# Mutating a nanobody against a Bacillaceae aminotransferase

The target was a branched-chain amino acid aminotransferase from Bacillaceae, possibly a single domain of it. All structures and binding effects described here were computed, and none was measured.

Target sequence: MKNHLEKAQKEGKVVLFEEELNYVRKEELLTEDNIVVGTTAERFSDLYMELANKETDEVVQENIDAIFLKEEVQYFEKNIDVYLYVETKAFEVIGVDSLSLEVDSVFKTYEVLCGLKAPKKKEKEIRSFMEEHLSGDETNYQLMFNGNDGIWDVNFSLEKVNSFHKNMEIGEALKLAYAFLFALQGSLTA

Starting nanobody: QVQLQESGGGLVQAGGSLRLSCAASGSIDDDYVLGWYRQAPGKQRELVAVIHGDSTRYADSVKGRFTISRDNAKNTVYLQMDSLRPEDTAVYYCNALPLGAGFVEYWGQGTQVTVSS

Folding the sequences together gives this model.
């Protein structure tokens, strides 16, 4: 994340939204000369969503309309056999290529799954962040490093993130997951 | 920033009709997810209807009775409410979610709808 922001500043003006701006100021990463505030609107304009079967990974419904963002997350309790798959360029900022949202069939917990680009040597820092920012114990997340890709397979319980509630809308849940992963990546690159 | 102003609420007898309007201060386009929510006293706010582009979705309690529509030239969202029932009594709120704005939502101040038996 830090390197992405520094590269963008060298290429010209940097467009930030509130969470990114707060991070940049806290860490003193950029000069204020090139920051443009209030033009972060492009972060999610390319959002792609699909529903897929948990057991087969077969796509059940592709190109889901953004109207789905107004559905409550309890949709996944009522439709336990599917997961939501999400892509957007906004994930590049946090080193994530895609994100999945589901309810676990056994424990009935709301789970986020993603691949996180971070060095293997940062394992301790990732675990410390998870344990500090997820309520409960270490069973609320799983991490596995994939040496072939240099990517962490991450699973965490979204309902253990502060501000989660079961009647929140899917759009709100995705924003919460993004903010959590943004803060995680910021803690690794400082 | 978009400001939203609801109008068209009031008192109506059961079986009657009302049309709510929501005027936006800025231009709205097809990237906006636009909706109506309602909140009755002592209850949680609930989604009533939502529109994005040509797609619409309705709460089960209002299907077949309520119709959401939009007029982009007027920057206005409508909720046509037919066959009104006392349980439709609530404050109705307009909501806008521009997809390009990082999921920042805009809310109106609400308009009261009261359905008498």
């Amino acid at each position: 994340m830090k390197n992405h922001l520094e590269k963008a500043q060298k290429e010209g003006k940097v467009v930030l939204f509130e969470e990114e701006l707060n991070y940049v100021r806290k860490e003193e990463l950029l000069t204020e000369d090139n920051i443009v505030v209030g033009t972060t609107a492009e972060r999610f304009s390319d959002l792609y969503m699909e529903l897929a079967n948990k057991e087969t990974d077969e796509v059940v419904q592709e190109n889901i309309d953004a109207i789905f963002l107004k559905e409550e997350v309890q949709y996944f309790e009522k439709n336990i056999d599917v997961y939501l798959y999400v892509e957007t360029k906004a994930f590049e900022v946090i080193g994530v290529d895609s994100l999945s949202l589901e309810v676990d069939s056994v424990f009935k917990t709301y789970e986020v799954l993603c691949g996180l680009k971070a060095p293997k040597k940062k394992e301790k820092e990732i675990r410390s962040f998870m344990e500090e920012h997820l309520s409960g114990d270490e069973t609320n997340y799983q991490l596995m490093f994939n040496g072939n890709d240099g990517i962490w397979d991450v699973n965490f319980s979204l309902e253990k993130v502060n501000s989660f509630h079961k009647n929140m809308e899917i759009g709100e849940a995705l924003k919460l997951a993004y903010a959590f992963l943004f803060a995680l990546q910021g803690s690794l690159t400082a | 920033q978009v400001q939203l102003q609801e109008s068209g609420g009031g008192l109506v007898q059961a079986g009657g009709s009302l049309r709510l309007s929501c005027a936006a201060s800025g231009s709205i386009d097809d990237d906006y997810v636009l909706g109506w929510y309602r909140q009755a006293p002592g209850k949680q706010r609930e989604l009533v209807a939502v529109i994005h582009g040509d797609s619409t979705r309705y709460a089960d309690s209002v299907k077949g009775r309520f119709t959401i529509s939009r007029d982009n030239a007027k920057n206005t969202v409508y909720l046509q409410m037919d066959s009104l029932r006392p349980e439709d009594t609530a404050v109705y709120y307009c909501n806008a979610l521009p997809l390009g704005a990082g999921f920042v939502e805009y809310w109106g101040q609400g308009t009261q709808v009261t359905v008498s038996s």

Numbering is sequential along each chain, rather than by an antibody scheme. The site consisted of helices and adjoining loops. The nanobody's CDR1 and CDR2 met the target stretch from D65 to E71, its CDR3 reached target K70, F44 and K175, and its framework hydrogen-bonded to target N167 and E169. Each mutant was made from, and compared with, the best design so far, called the baseline. Mutations always refer to the nanobody.

## I51L and S55Q

In CDR2, I51 grazed target I67, and S55 grazed target D65 and I67. Mutating both left predicted binding essentially unchanged. L51 remained peripheral, while Q55 packed against target D65 without evident benefit. Neither was kept.

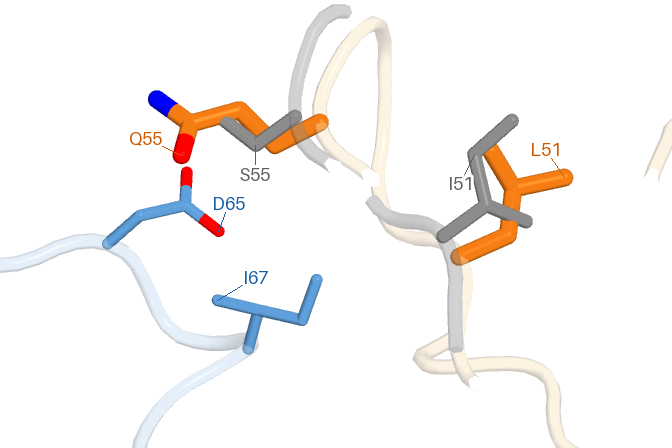
S55Q and I51L near target D65 and I67, with old side chains gray, new ones orange and target residues blue. In every panel, a dashed line is a polar contact in that particular model; the text follows the consensus of the predictions, so the two can differ.

## V33L and R57K

V33 in CDR1 packed against target A66 and K70, while R57 in CDR2 formed a salt bridge with target E71. The double mutant was superior by the score and became the baseline. L33 retained valine's partners, and K57 preserved the bridge while also contacting target I67. Leucine may have filled the space better, although this pair did not separate the contributions.

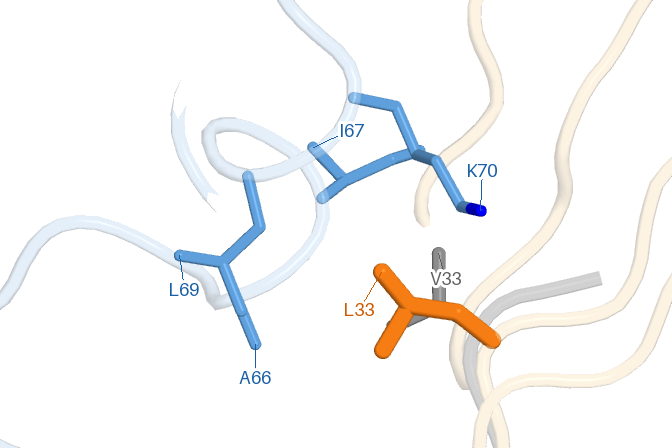
V33L beside target A66, I67, L69 and K70.

## L33R and G102A

L33 rested on target A66 and K70, and G102 in CDR3 lay at the fringe of target F17, F44 and K175. These mutations were predicted to weaken binding greatly and were discarded. No reliable pose emerged, leaving the new contacts unknown. Plausibly, arginine brought an unfavorable positive charge into a nonpolar space beside target K70.

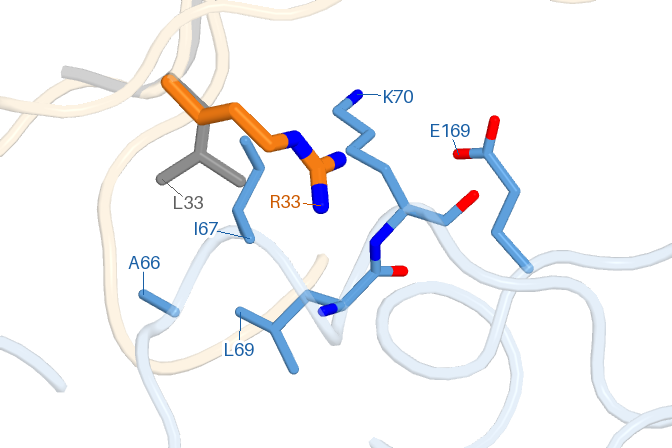
L33R laid onto the baseline's pose, with target A66, I67, L69, K70 and E169.

## N95Q and G100K

In CDR3, N95 hydrogen-bonded to target K70, and G100 shared a backbone hydrogen bond with target E42. Replacing them gave a far inferior score, so the baseline stood. Q95 kept its bond, but K100 lost glycine's and only brushed the target, while nanobody L97 lost its packing on target K70. A long, charged side chain may have fitted poorly at position 100.

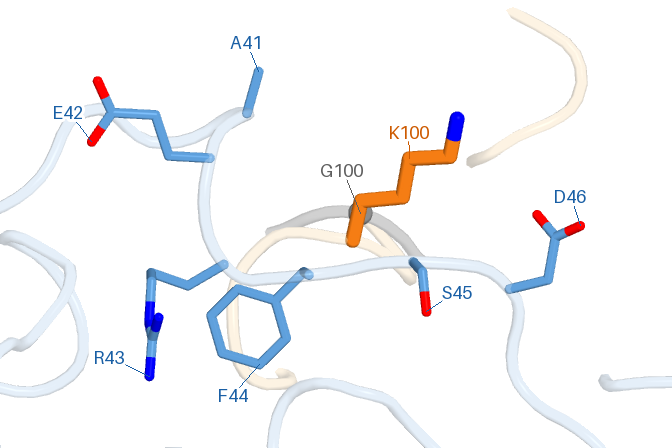
G100K beside target residues A41 through D46.

## G100S and G102L

This mutant replaced two CDR3 glycines: G100, backbone-bonded to target E42, and G102, marginally touching target F17, F44 and K175. It was predicted to strengthen binding, and both mutations were carried forward. S100 packed on target A41 and L102 on target F44, while nanobody F103 gained target F17 and Y178 but left L69. The E42 bond disappeared and so seemed dispensable. Added packing or a less flexible loop could explain the gain.

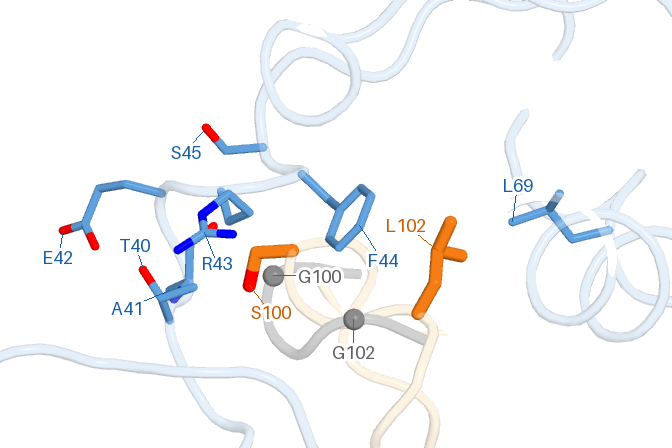
G100S and G102L with target T40 through S45 and L69.

## L99I

L99 in CDR3 packed against target A66. Its isomer isoleucine proved superior by the score and entered the baseline. I99 touched the same partner, but nanobody L102 gained target K175, and nanobody E105 no longer lay near the like-charged target E172. Branching closer to the backbone may have adjusted the loop favorably.

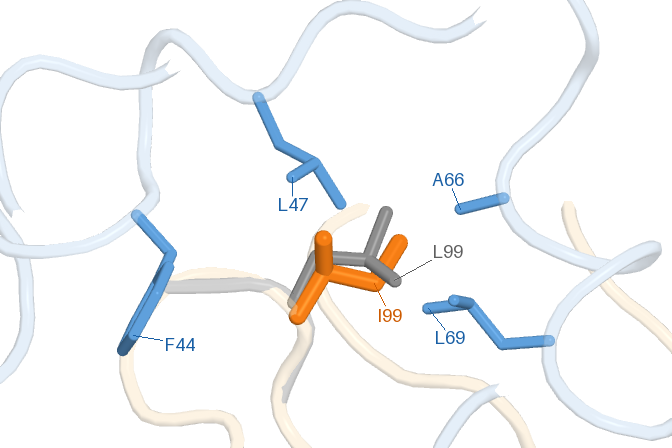
L99I among target F44, L47, A66 and L69.

## L33F and F103N

By now, L33 contacted target A66, L69 and K70, and F103 lay against target F17, E19, F44, K175 and Y178. Predicted binding weakened sharply with these mutations, and neither was retained. F33 added target I67, but N103 kept only target K175, and nanobody H52 and N95 lost their hydrogen bonds. Removing the ring from a largely aromatic patch was a likely cost, though crowding at position 33 could have contributed.

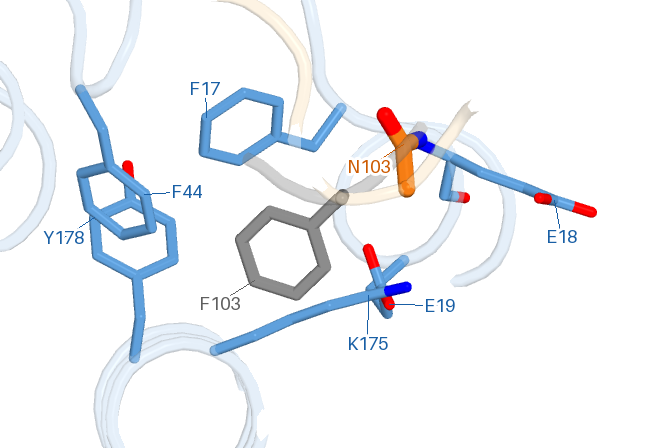
F103N with target F17, E18, E19, F44, K175 and Y178.

## K57R

K57 packed along target I67, K70 and E71, forming a salt bridge with the last. Restoring arginine made no appreciable difference to the score, and lysine stayed. R57 kept the bridge, so either positive side chain appeared adequate. This suggested that V33L had supplied the earlier paired gain.

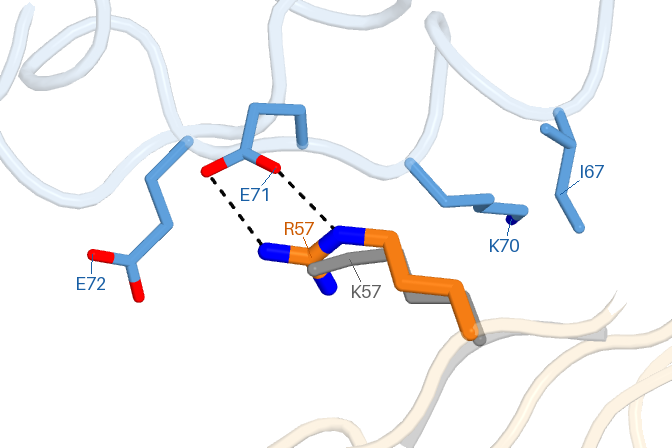
K57R beside target I67, K70, E71 and E72.

## L97I and F103Y

In CDR3, L97 packed on target K70, while F103 occupied the patch around target F17, F44 and Y178. The mutant was inferior by the score and was set aside. I97 scarcely reached target K70, and Y103 gave up target F17 and Y178 while gaining E20. The hydroxyl may have displaced the ring, but looser packing at position 97 was also a possible cause.

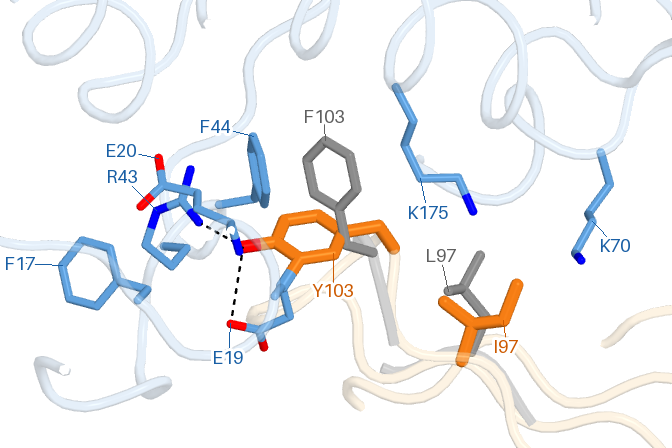
F103Y and L97I with target F17, E19, E20, R43, F44, K70 and K175.

## I51Y

I51 made only glancing contact with target I67. With tyrosine there, predicted binding was about the same, and the baseline was retained. Y51 was equally peripheral, which probably explained the tolerance, although some hydrogen bonds shifted elsewhere.

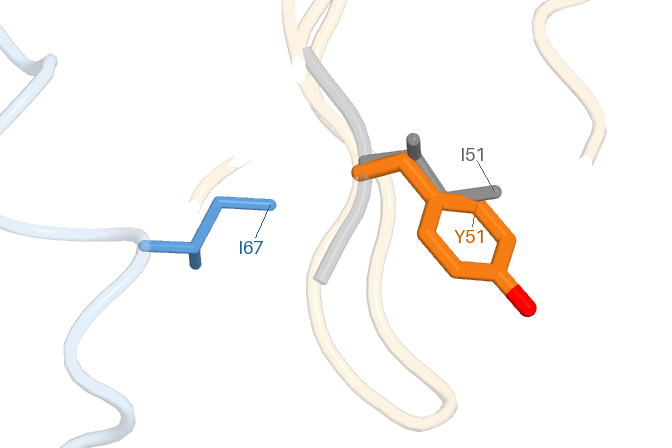
I51Y near target I67.

## V50W and I51L

V50 in CDR2 packed against target I67 and K70, whereas I51 hardly met the target. Together the mutations were predicted to weaken binding severely, and both were dropped. W50 kept valine's partners and L51 stayed marginal, but nanobody L102 lost target K175 and nanobody F103 lost target E19. Since position 51 had tolerated changes, tryptophan's bulk was the likelier cause.

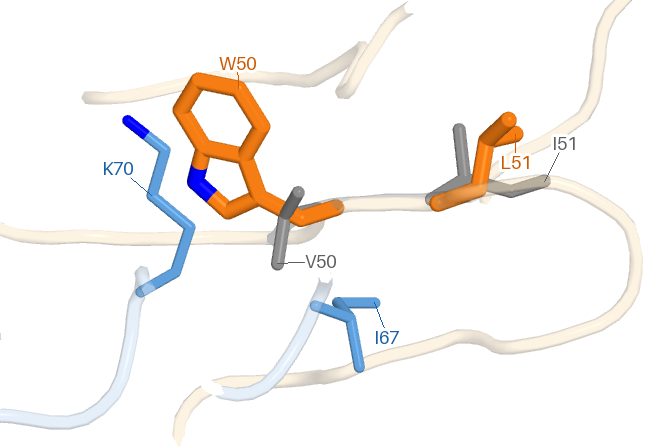
V50W and I51L beside target I67 and K70.

## L102Q and F103Y

L102 packed on target F44 and K175, next to F103 in the aromatic patch. This more polar pair scored far below the baseline and was not adopted. Both residues left target F44. Q102 met target F17 and made a backbone hydrogen bond to K175, while Y103 moved to hydrogen-bond with target E169. The new bonds apparently could not compensate for the lost nonpolar packing.

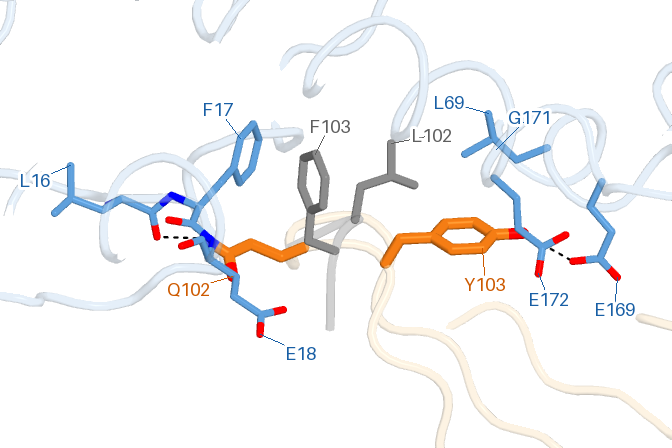
F103Y and L102Q with target L16, F17, E18, L69, E169, G171 and E172.

## F103I

F103, spanning target F17, E19, F44, K175 and Y178, was here mutated alone. Isoleucine was predicted to weaken binding, so phenylalanine remained. I103 reached only target F17 and K175. Hydrophobicity alone therefore seemed insufficient without the broad, flat ring.

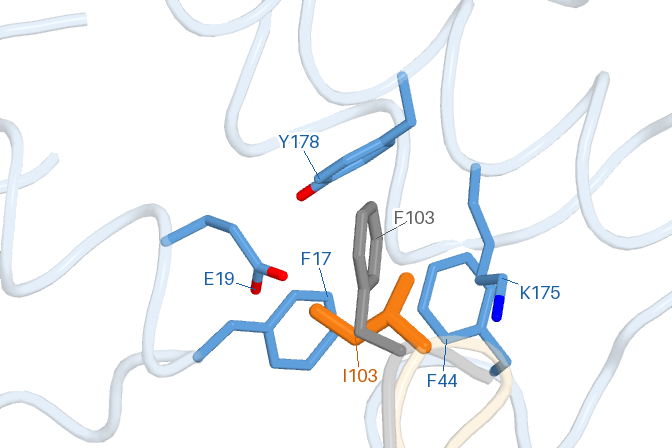
F103I among target F17, E19, F44, K175 and Y178.

## S100T and F103V

S100 hydrogen-bonded to the backbones of target A41 and F44 and packed on target A41 and S45, while F103 covered the aromatic patch. The score was far inferior for this mutant, which was discarded. T100 retained only target S45, and V103 only target K175. Valine was probably too small, and threonine's extra methyl may have disturbed serine's close fit.

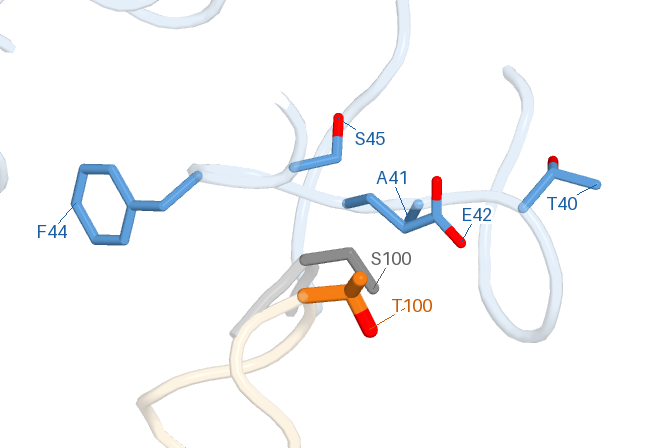
S100T with target T40, A41, E42, F44 and S45.

## V50I

V50 sat against target I67 and K70. Enlarging it to isoleucine weakened predicted binding, and valine was kept. I50 had the same partners, yet nanobody L102 lost target K175 and nanobody F103 lost target E19, as in the tryptophan mutant. Extra bulk here may have shifted the whole nanobody.

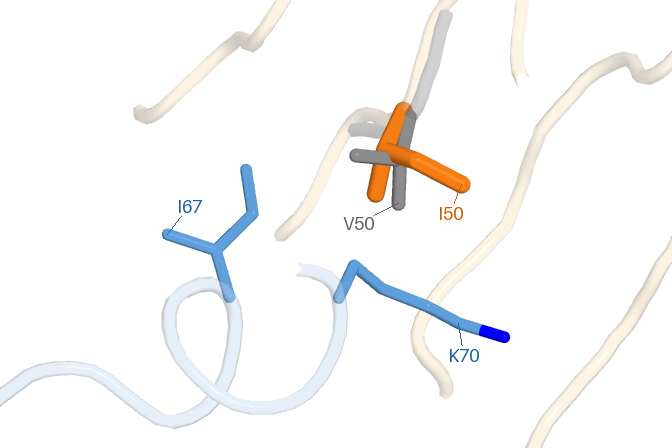
V50I beside target I67 and K70.

## The final design and the target's preferences

The best design carried V33L, R57K, L99I, G100S and G102L. It was far superior to the start by the score, and its interface was predicted with confidence.

Final nanobody: QVQLQESGGGLVQAGGSLRLSCAASGSIDDDYLLGWYRQAPGKQRELVAVIHGDSTKYADSVKGRFTISRDNAKNTVYLQMDSLRPEDTAVYYCNALPISALFVEYWGQGTQVTVSS

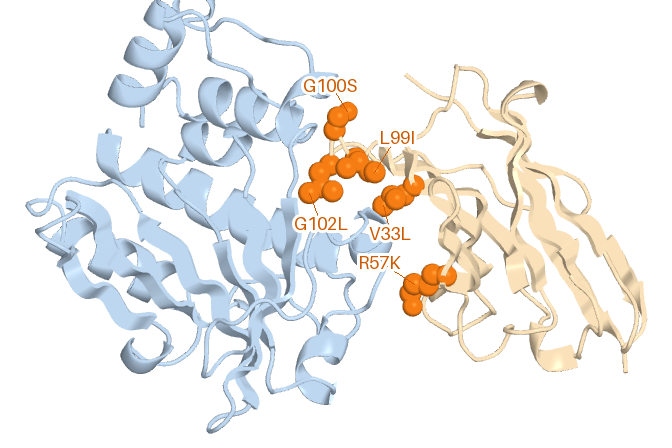
The final complex, with the target pale blue, the nanobody pale orange and side chains that differ from the start as orange spheres.

The predictions favored a closely fitted, nonpolar CDR3. Nanobody position 103 preferred phenylalanine against target F17, F44 and Y178, supported by leucine at 102 against target F44 and K175. Isoleucine suited position 99, over target A66, and the small serine suited position 100, beside the target backbone at A41.

Around target A66 to K70, the favored nanobody residues were leucine at 33, valine at 50 and, less certainly, leucine at 97. Either lysine or arginine at 57 complemented target E71. Target K70 was also held by hydrogen bonds from nanobody Y37 and N95 and a salt bridge from nanobody E105, although none was tested alone. Nanobody positions 51 and 55 appeared tolerant.

The predictions argued most directly against enlarging nanobody position 50 or removing the ring at 103. On the weaker evidence of paired mutations, they also disfavored arginine or phenylalanine at 33, side chains larger than serine at 100, and polar groups at 102 or 103, even when these formed new hydrogen bonds.